# Fitting a nanobody to the helices of RsbS

How does a binder grip a helical surface where oily methionines and leucines lie among small, polar and charged residues? That is the problem posed by this site on RsbS, a negative regulator of sigma-B from Gammaproteobacteria. Every structure and outcome here is computed, and none has been tested by experiment.

The target sequence is: MEQAIPINRLKQALIVSFQVDLSLSLLATFEMTLLSRLSEEGIKGVLIDLSGLKTCGCDELMGLLALAKAVEMMGRHCVFVGLRPGLVMGMLDVGMDTSEMVSVASLEQGMELL

The starting nanobody is: EVQLVESGGGLVQPGGSLTLSCAASGSISNFLFMAWYRQAPGKKRELVAGILRNGPTNYMDSVKGRFTISRDNAKNSVYLQMNSLRAEDTAVYYCTALRYSRSMGAPEQYWGQGTLVTVSS

In silico complex, binder last:
């Protein structure tokens, strides 16, 4: 209950920031709420801020990609923010196709892509 | 592997109605999102309507109020009720789905073969 990840709105974007390690149960807790909010008037996309996330398991990384895919299939943009080199190496180590990921260094840069 | 098969397309007059069906060869309970896309001749494929596993829906602006998407997990099917059809709705309609659960490896996207809808007097 207190483990819910807040979904904040700033202008045309929904912003999700992970301040703890991501788990599949945590991801499952908020993903339907996030996807449902994409229907709000004026929302162009989602910024997923990973800058506070130090480590993430293979299953959790796949869950993030599934979420990003769902956002794109709903006609909105999904931008990752602050993706650290360690997470990128983890994605490559498990054979993830990261070529379609849109990634930027900051929330400001992410807002500019929407 | 899961197969999606569309049906229900055909020729209809402007103002008419059609119901499209998309039957999956297996359980759709792991399908995070299911949707209908359409492609008219010479145009890019575009999202028409989508439905999340827990029920919320979204629609492109030009079909809001005329089209209704629904899913029936017991029948492993997704439907598109199309009312007040217009010539601009003429297209091949495709069912698509994103299958994912936390017990799976990578997410998987599936497409059906399409069903033709022609709106003409």
């Amino acid at each position: 209950m207190e483990q819910a990840i807040p979904i904040n709105r700033l202008k045309q974007a929904l912003i999700v920031s992970f301040q703890v390690d991501l788990s599949l149960s945590l991801l499952a807790t908020f993903e339907m709420t996030l996807l449902s909010r994409l229907s709000e008037e004026g929302i162009k996309g989602v910024l997923i801020d990973l800058s506070g996330l130090k480590t993430c398991g293979c299953d959790e990384l796949m869950g993030l990609l599934a979420l990003a895919k769902a956002v794109e299939m709903m006609g909105r943009h999904c931008v990752f923010v602050g993706l650290r080199p360690g997470l990128v190496m983890g994605m490559l180590d498990v054979g993830m196709d990261t070529s379609e990921m849109v990634s930027v260094a900051s929330l400001e840069q992410g807002m500019e892509l929407l | 592997e899961v197969q999606l098969v569309e049906s229900g397309g055909g020729l209809v007059q402007p103002g008419g109605s059609l119901t499209l069906s998309c039957a999956a060869s297996g359980s759709i309970s792991n399908f995070l999102f299911m949707a209908w896309y359409r492609q008219a001749p010479g145009k890019k494929r575009e999202l028409v309507a989508g439905i999340l596993r827990n029920g919320p829906t979204n629609y492109m602006d030009s079909v809001k109020g005329r089209f209704t998407i629904s899913r029936d997990n017991a029948k492993n099917s997704v439907y598109l009720q199309m009312n007040s059809l217009r010539a601009e709705d003429t297209a091949v309609y495709y069912c698509t789905a994103l299958r994912y659960s936390r017990s799976m490896g990578a997410p998987e996207q599936y497409w059906g073969q399409g069903t033709l809808v022609t709106v003409s007097s």

Numbering runs sequentially along each chain, with no antibody scheme. All mutations are in the binder, and each mutant is ranked against the baseline, the best design so far.

## CDR2 and its surroundings

Is the T57S and T96N mutant a better binder than the start? No, it is predicted to bind worse. T57 in CDR2 only grazes target S39, as T96 in CDR3 does target M73, yet the mutant has no reliable pose. Such light contacts do not explain the loss.

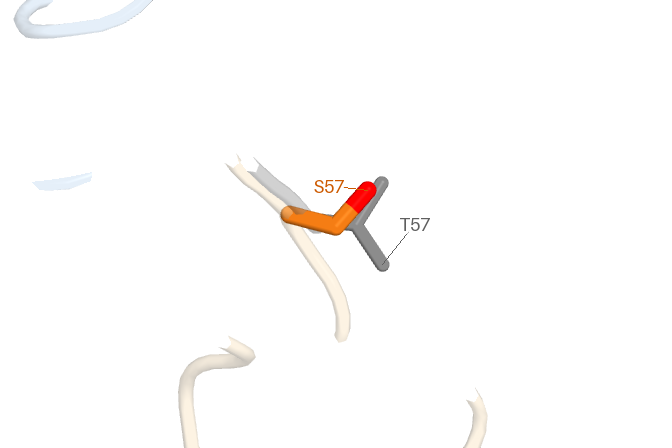
T57S is shown with the old side chain gray and the new one orange; target residues, blue in other close-ups, are too distant to appear. The close-ups each come from a single predicted structure, whose polar contacts are dashed; the text follows the consensus of the predictions, so the two can differ.

Does P56V make the binder stickier? Yes, far stickier in the prediction, and it becomes the baseline. Both proline and valine rest against target S36, but binder N54 now adds a hydrogen bond to that serine. Removing the proline ring may let CDR2 settle into a better shape.

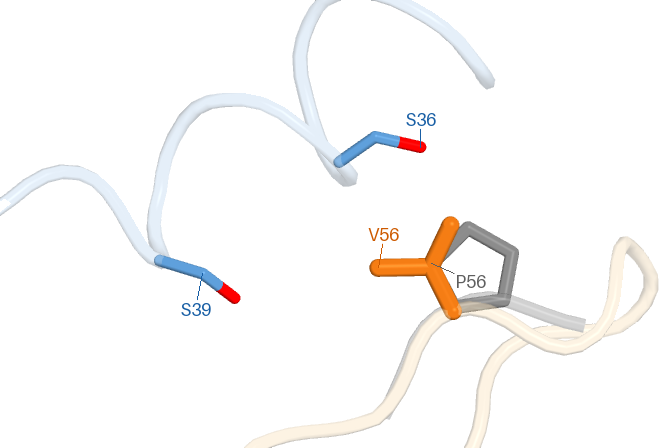
P56V is shown beside target S36 and S39.

Does N54I improve or worsen binding? It greatly worsens predicted binding. N54 lies against target M32 and hydrogen bonds to S36. Isoleucine is similar in size, but its side chain cannot make that bond, and no dependable pose emerges.

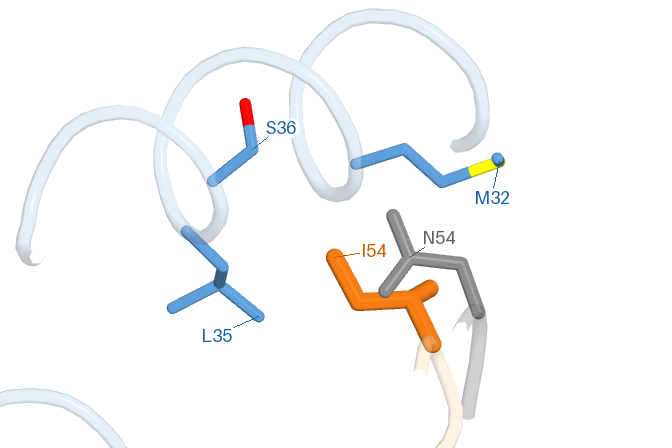
N54I is shown with target M32, L35 and S36.

Is binding lower or higher after N54Y? Much lower, as modelled, with no convincing placement on the target. Tyrosine can hydrogen bond, but its hydroxyl sits beyond a large ring, probably too far out to replace asparagine's link to target S36.

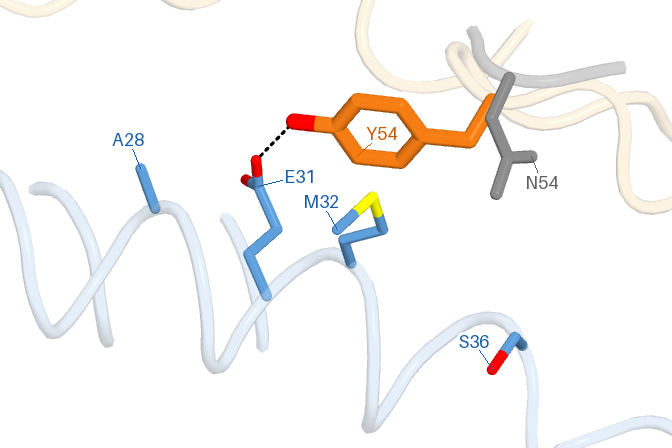
N54Y is shown with target A28, E31, M32 and S36.

How is binding affected by N54A? Very negatively in the prediction, and the pose is again uncertain. Alanine is unlikely to crowd target M32 or S36, so bulk alone is a poor explanation. Together, the three replacements suggest that asparagine's short polar side chain suits this spot.

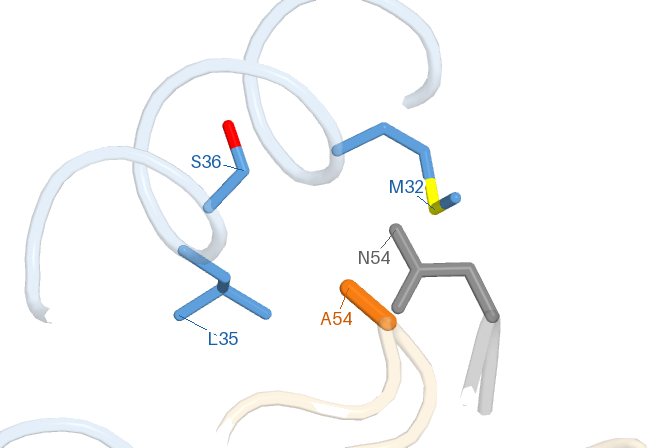
N54A is shown with target M32, L35 and S36.

## The edge near target K69 and M73

Does the T57N and Q109V mutant outdo the baseline? No, it is expected to bind worse. Position 57 keeps its backbone hydrogen bond to target S39, and position 109 still touches target M73, but binder L98 loses contact with target K69. That loss may matter, though neither mutation can be singled out.

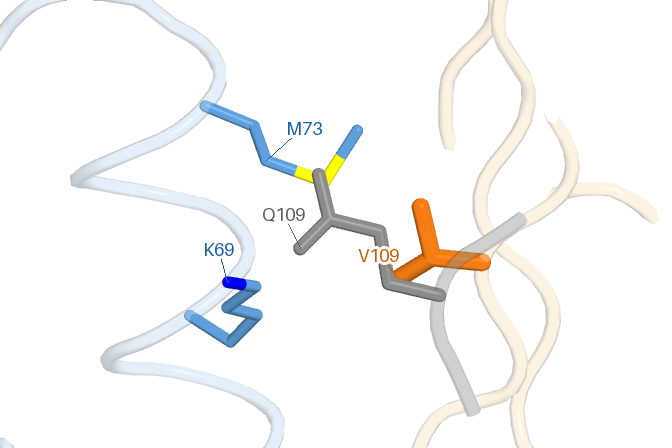
Q109V is shown beside target K69 and M73.

Does Q109W make the nanobody stickier? No, it is predicted to be far less sticky. In CDR3, tryptophan reaches target K69 as well as M73, and binder N58 gains a hydrogen bond to the backbone of target M74. These added contacts leave the drop unexplained.

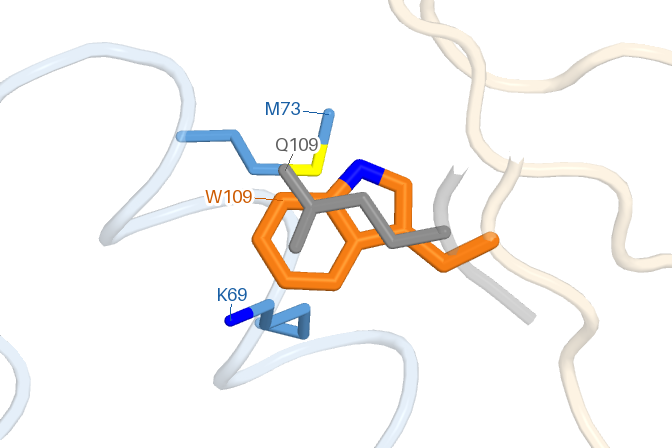
Q109W is shown beside target K69 and M73.

## The nonpolar patch between the helices

Does L52W help or hurt? It severely hurts modelled binding. L52 in CDR2 spans two target helices, touching M32, L35 and S36 on one and M74 on the other. Tryptophan yields no reliable pose, probably because its double ring cannot fit there.

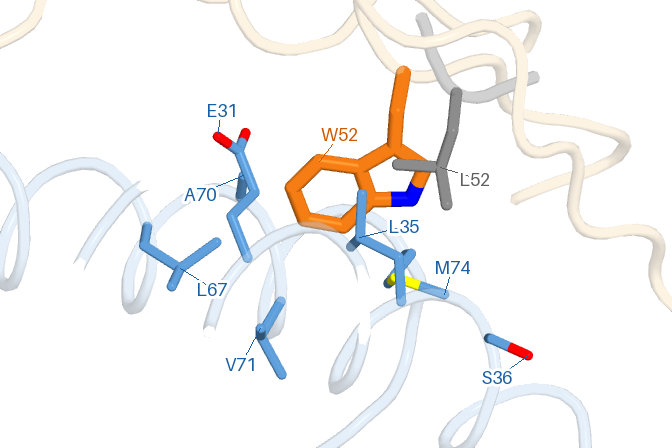
L52W is shown among target E31, L35, S36, L67, A70, V71 and M74.

Is binding lower or higher after L52I? Lower, by prediction. Isoleucine keeps target L35, S36 and M74 but loses M32. Elsewhere, binder L32 reaches target A70 and binder R53 forms a salt bridge with target E31, without making up the difference. Leucine and isoleucine are the same size, so shape seems to matter too.

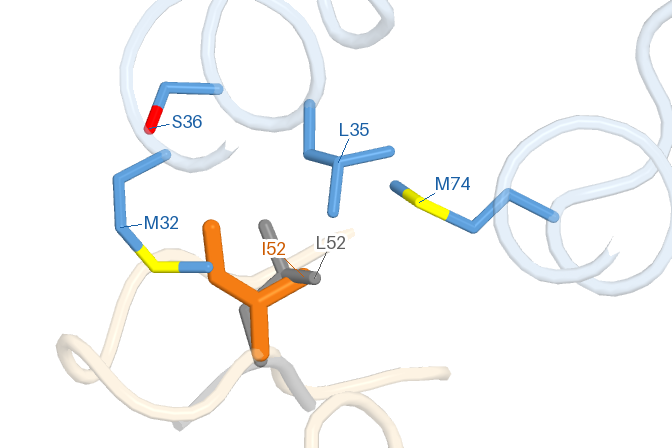
L52I is shown with target M32, L35, S36 and M74.

What does F33A do to binding? It improves predicted binding and joins P56V in the baseline. In CDR1, phenylalanine lies on target M73 and M74, whereas alanine meets A70 and M73. Binder L32 trades target L35 for A66, L67 and A70. Removing the ring seems to let CDR1 sit closer to that helix, outweighing the loss of binder Y37's hydrogen bond to the target M73 backbone and binder L52's contact with target S36.

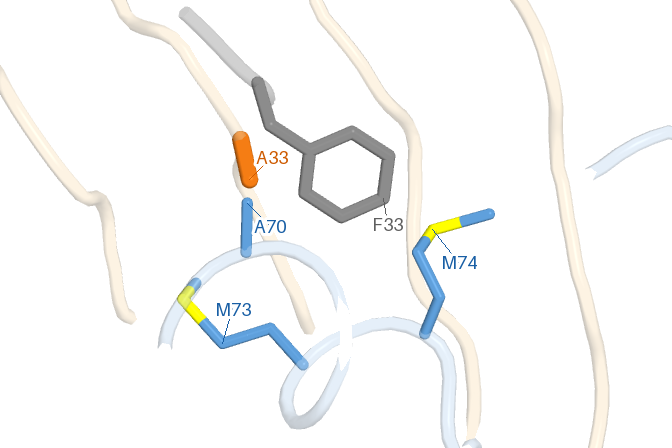
F33A is shown with target A70, M73 and M74.

## CDR3 and its neighbours

Is the R102Y and Q109W mutant a better binder? No, it is predicted to be about equal, so the baseline stays. Y102 keeps arginine's contacts with target L24 and A28, adds L27 and E31, and hydrogen bonds to E31. W109 replaces a hydrogen bond to target K69 with packing, and binder L98 gains target A66. A gain may be offsetting a loss, but neither mutation is tested alone on this baseline.

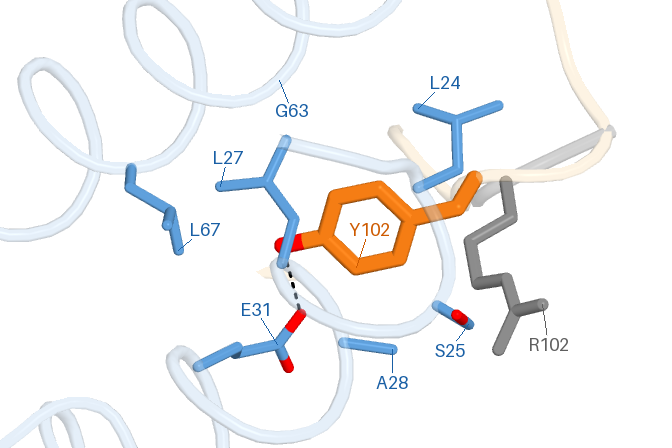
R102Y is shown with target residues including L24, L27, A28 and E31.

Do G50D and Q109V make the binder stickier? No, far less sticky as computed, with no settled pose. G50 in CDR2 just brushes target M73 and M74, so aspartate may force a charge into a tight, oily space. Valine also cannot keep Q109's hydrogen bond to target K69, and either change could contribute.

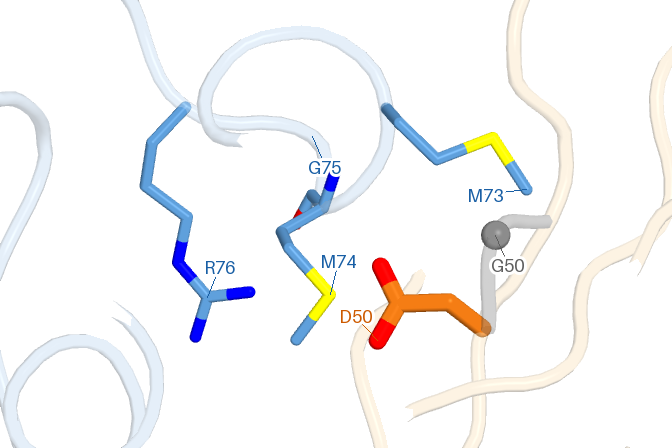
G50D is shown with target M73, M74, G75 and R76.

Do L98W and A106F improve or worsen binding? They worsen it sharply in the prediction. L98 nestles against target K69, A70 and M73, while A106 meets target M62. Enlarging both leaves no trustworthy pose, perhaps because one or both rings push CDR3 off the helix.

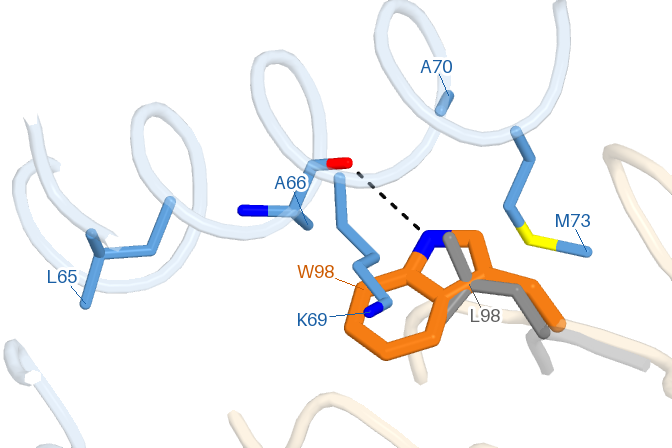
L98W is shown with target L65, A66, K69, A70 and M73.

Is affinity lower or higher after R102S and M104G? Predicted affinity is higher, and both mutations enter the baseline. Serine gives up arginine's contacts with target L24 and A28, while glycine skims target D59 and M62, where methionine has no steady partner. Binder Y100 gains packing and a hydrogen bond with target E31. Binder A106 and P107 leave target M62, and P107 picks up target L65. The smaller pair may let CDR3 reseat itself.

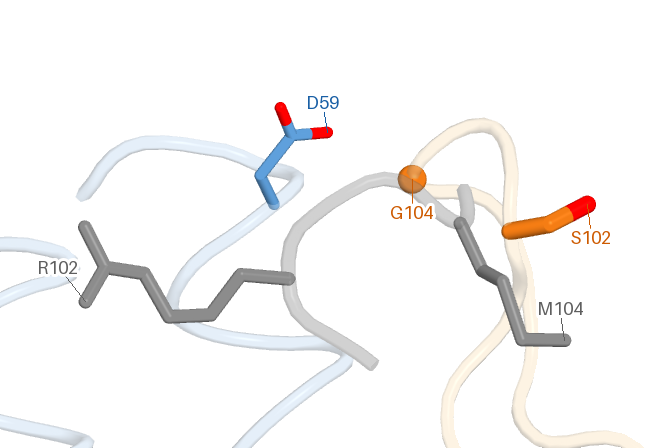
R102S and M104G are shown near target D59, with the old binder laid onto the new pose.

How is binding affected by R53Y and Y100R? Negatively, as modelled. Position 53 exchanges its salt bridge with target E31 for contact with target M32. R100 forms its own bridge to E31 and bonds to the backbone of target G63, but lacks tyrosine's contact with target L67. Binder L32, L52 and N54 also lose their links to target L67, L38 and L35, respectively. Relocating the charge apparently does not preserve the surrounding fit.

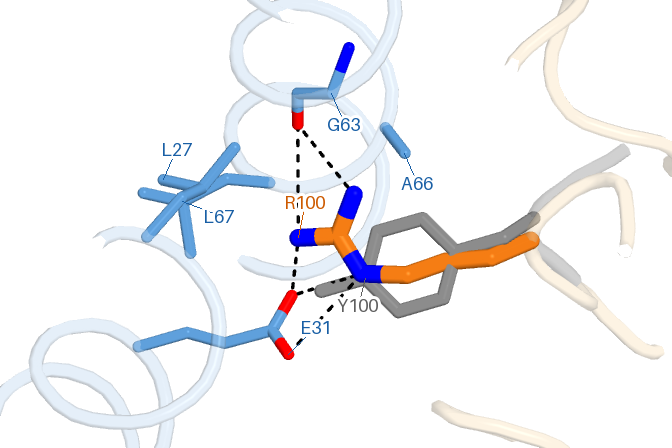
Y100R is shown with target L27, E31, G63, A66 and L67.

## CDR1 and the adjoining CDR2

Does the L32H and V56L mutant bind better than the baseline? No, it is predicted to bind far worse. Histidine hydrogen bonds to target E31 but abandons leucine's contacts with A66, L67 and A70, while position 56 shifts from target S39 to S36. Binder L52, R53 and N54 lose their respective links to target L38, E31 and L35. One new polar bond seems poor compensation, whichever mutation is responsible.

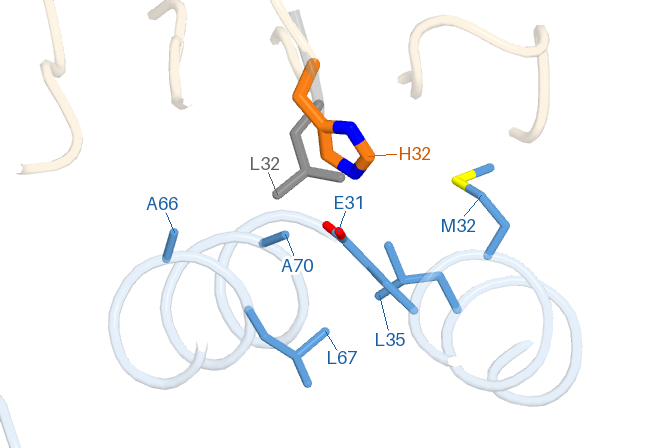
L32H is shown with target E31, M32, L35, A66, L67 and A70.

Is the binder stickier with A33L and G104N? No, its computed grip is much weaker. Leucine adds target M74 to alanine's contacts, but binder L32 retreats from target A66, L67 and A70 to L35, and binder L52 regains target M32 and S36. Position 104 still only skims target D59 and M62. The arrangement resembles that seen with F33, which points to bulk at position 33 without clearing G104N.

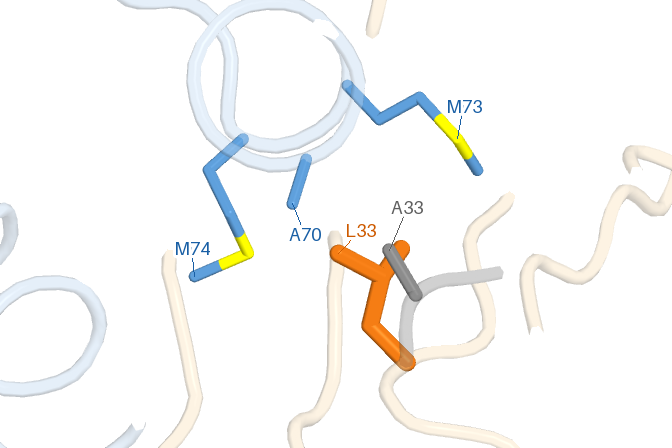
A33L is shown with target A70, M73 and M74.

Does I51M improve or worsen binding? Neither; it looks neutral in the prediction and is not kept. Both side chains make only glancing contact with target M74, so this CDR2 swap probably changes little at the interface.

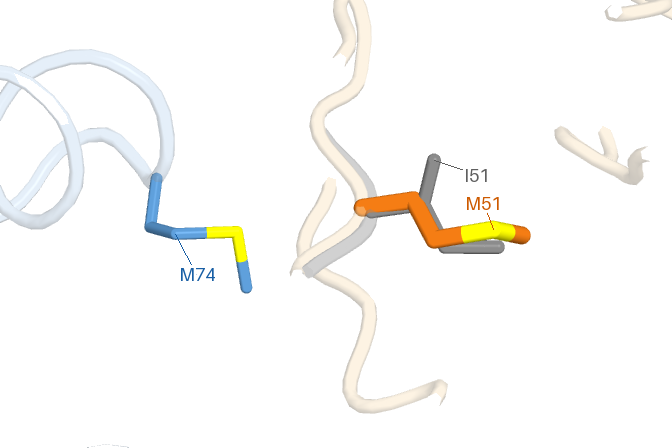
I51M is shown near target M74.

## The whole interface

The best design carries F33A, P56V, R102S and M104G. It is predicted to bind far better than the start, with a confidently modelled interface.

Its sequence is: EVQLVESGGGLVQPGGSLTLSCAASGSISNFLAMAWYRQAPGKKRELVAGILRNGVTNYMDSVKGRFTISRDNAKNSVYLQMNSLRAEDTAVYYCTALRYSSSGGAPEQYWGQGTLVTVSS

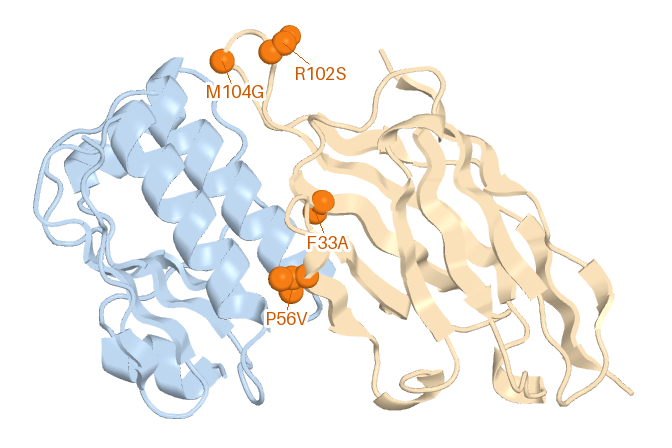
The final complex shows the target in pale blue and the binder in pale orange, with side chains that differ from the start as orange spheres.

What does this target want from a binder? The predictions favor moderately sized nonpolar side chains at the centre: binder L32 on target A66, L67 and A70, binder L52 on target L35, L38 and M74, and binder L98 on target K69, A70 and M73. Around them sit polar anchors, with binder R53 and Y100 engaging target E31, and binder N54 and N58 bonding to the target backbone at L35 and M74.

They also favor alanine at binder position 33, valine over proline at 56, and the small pair S102 and G104. They argue most directly against replacing N54 or reshaping L52. Paired mutations suggest, less certainly, avoiding a polar residue at 32, a charge at 50 and extra bulk at 98 or 106. Added contacts alone are a poor guide here, since a smaller side chain can score better when its neighbours appear to fit more closely.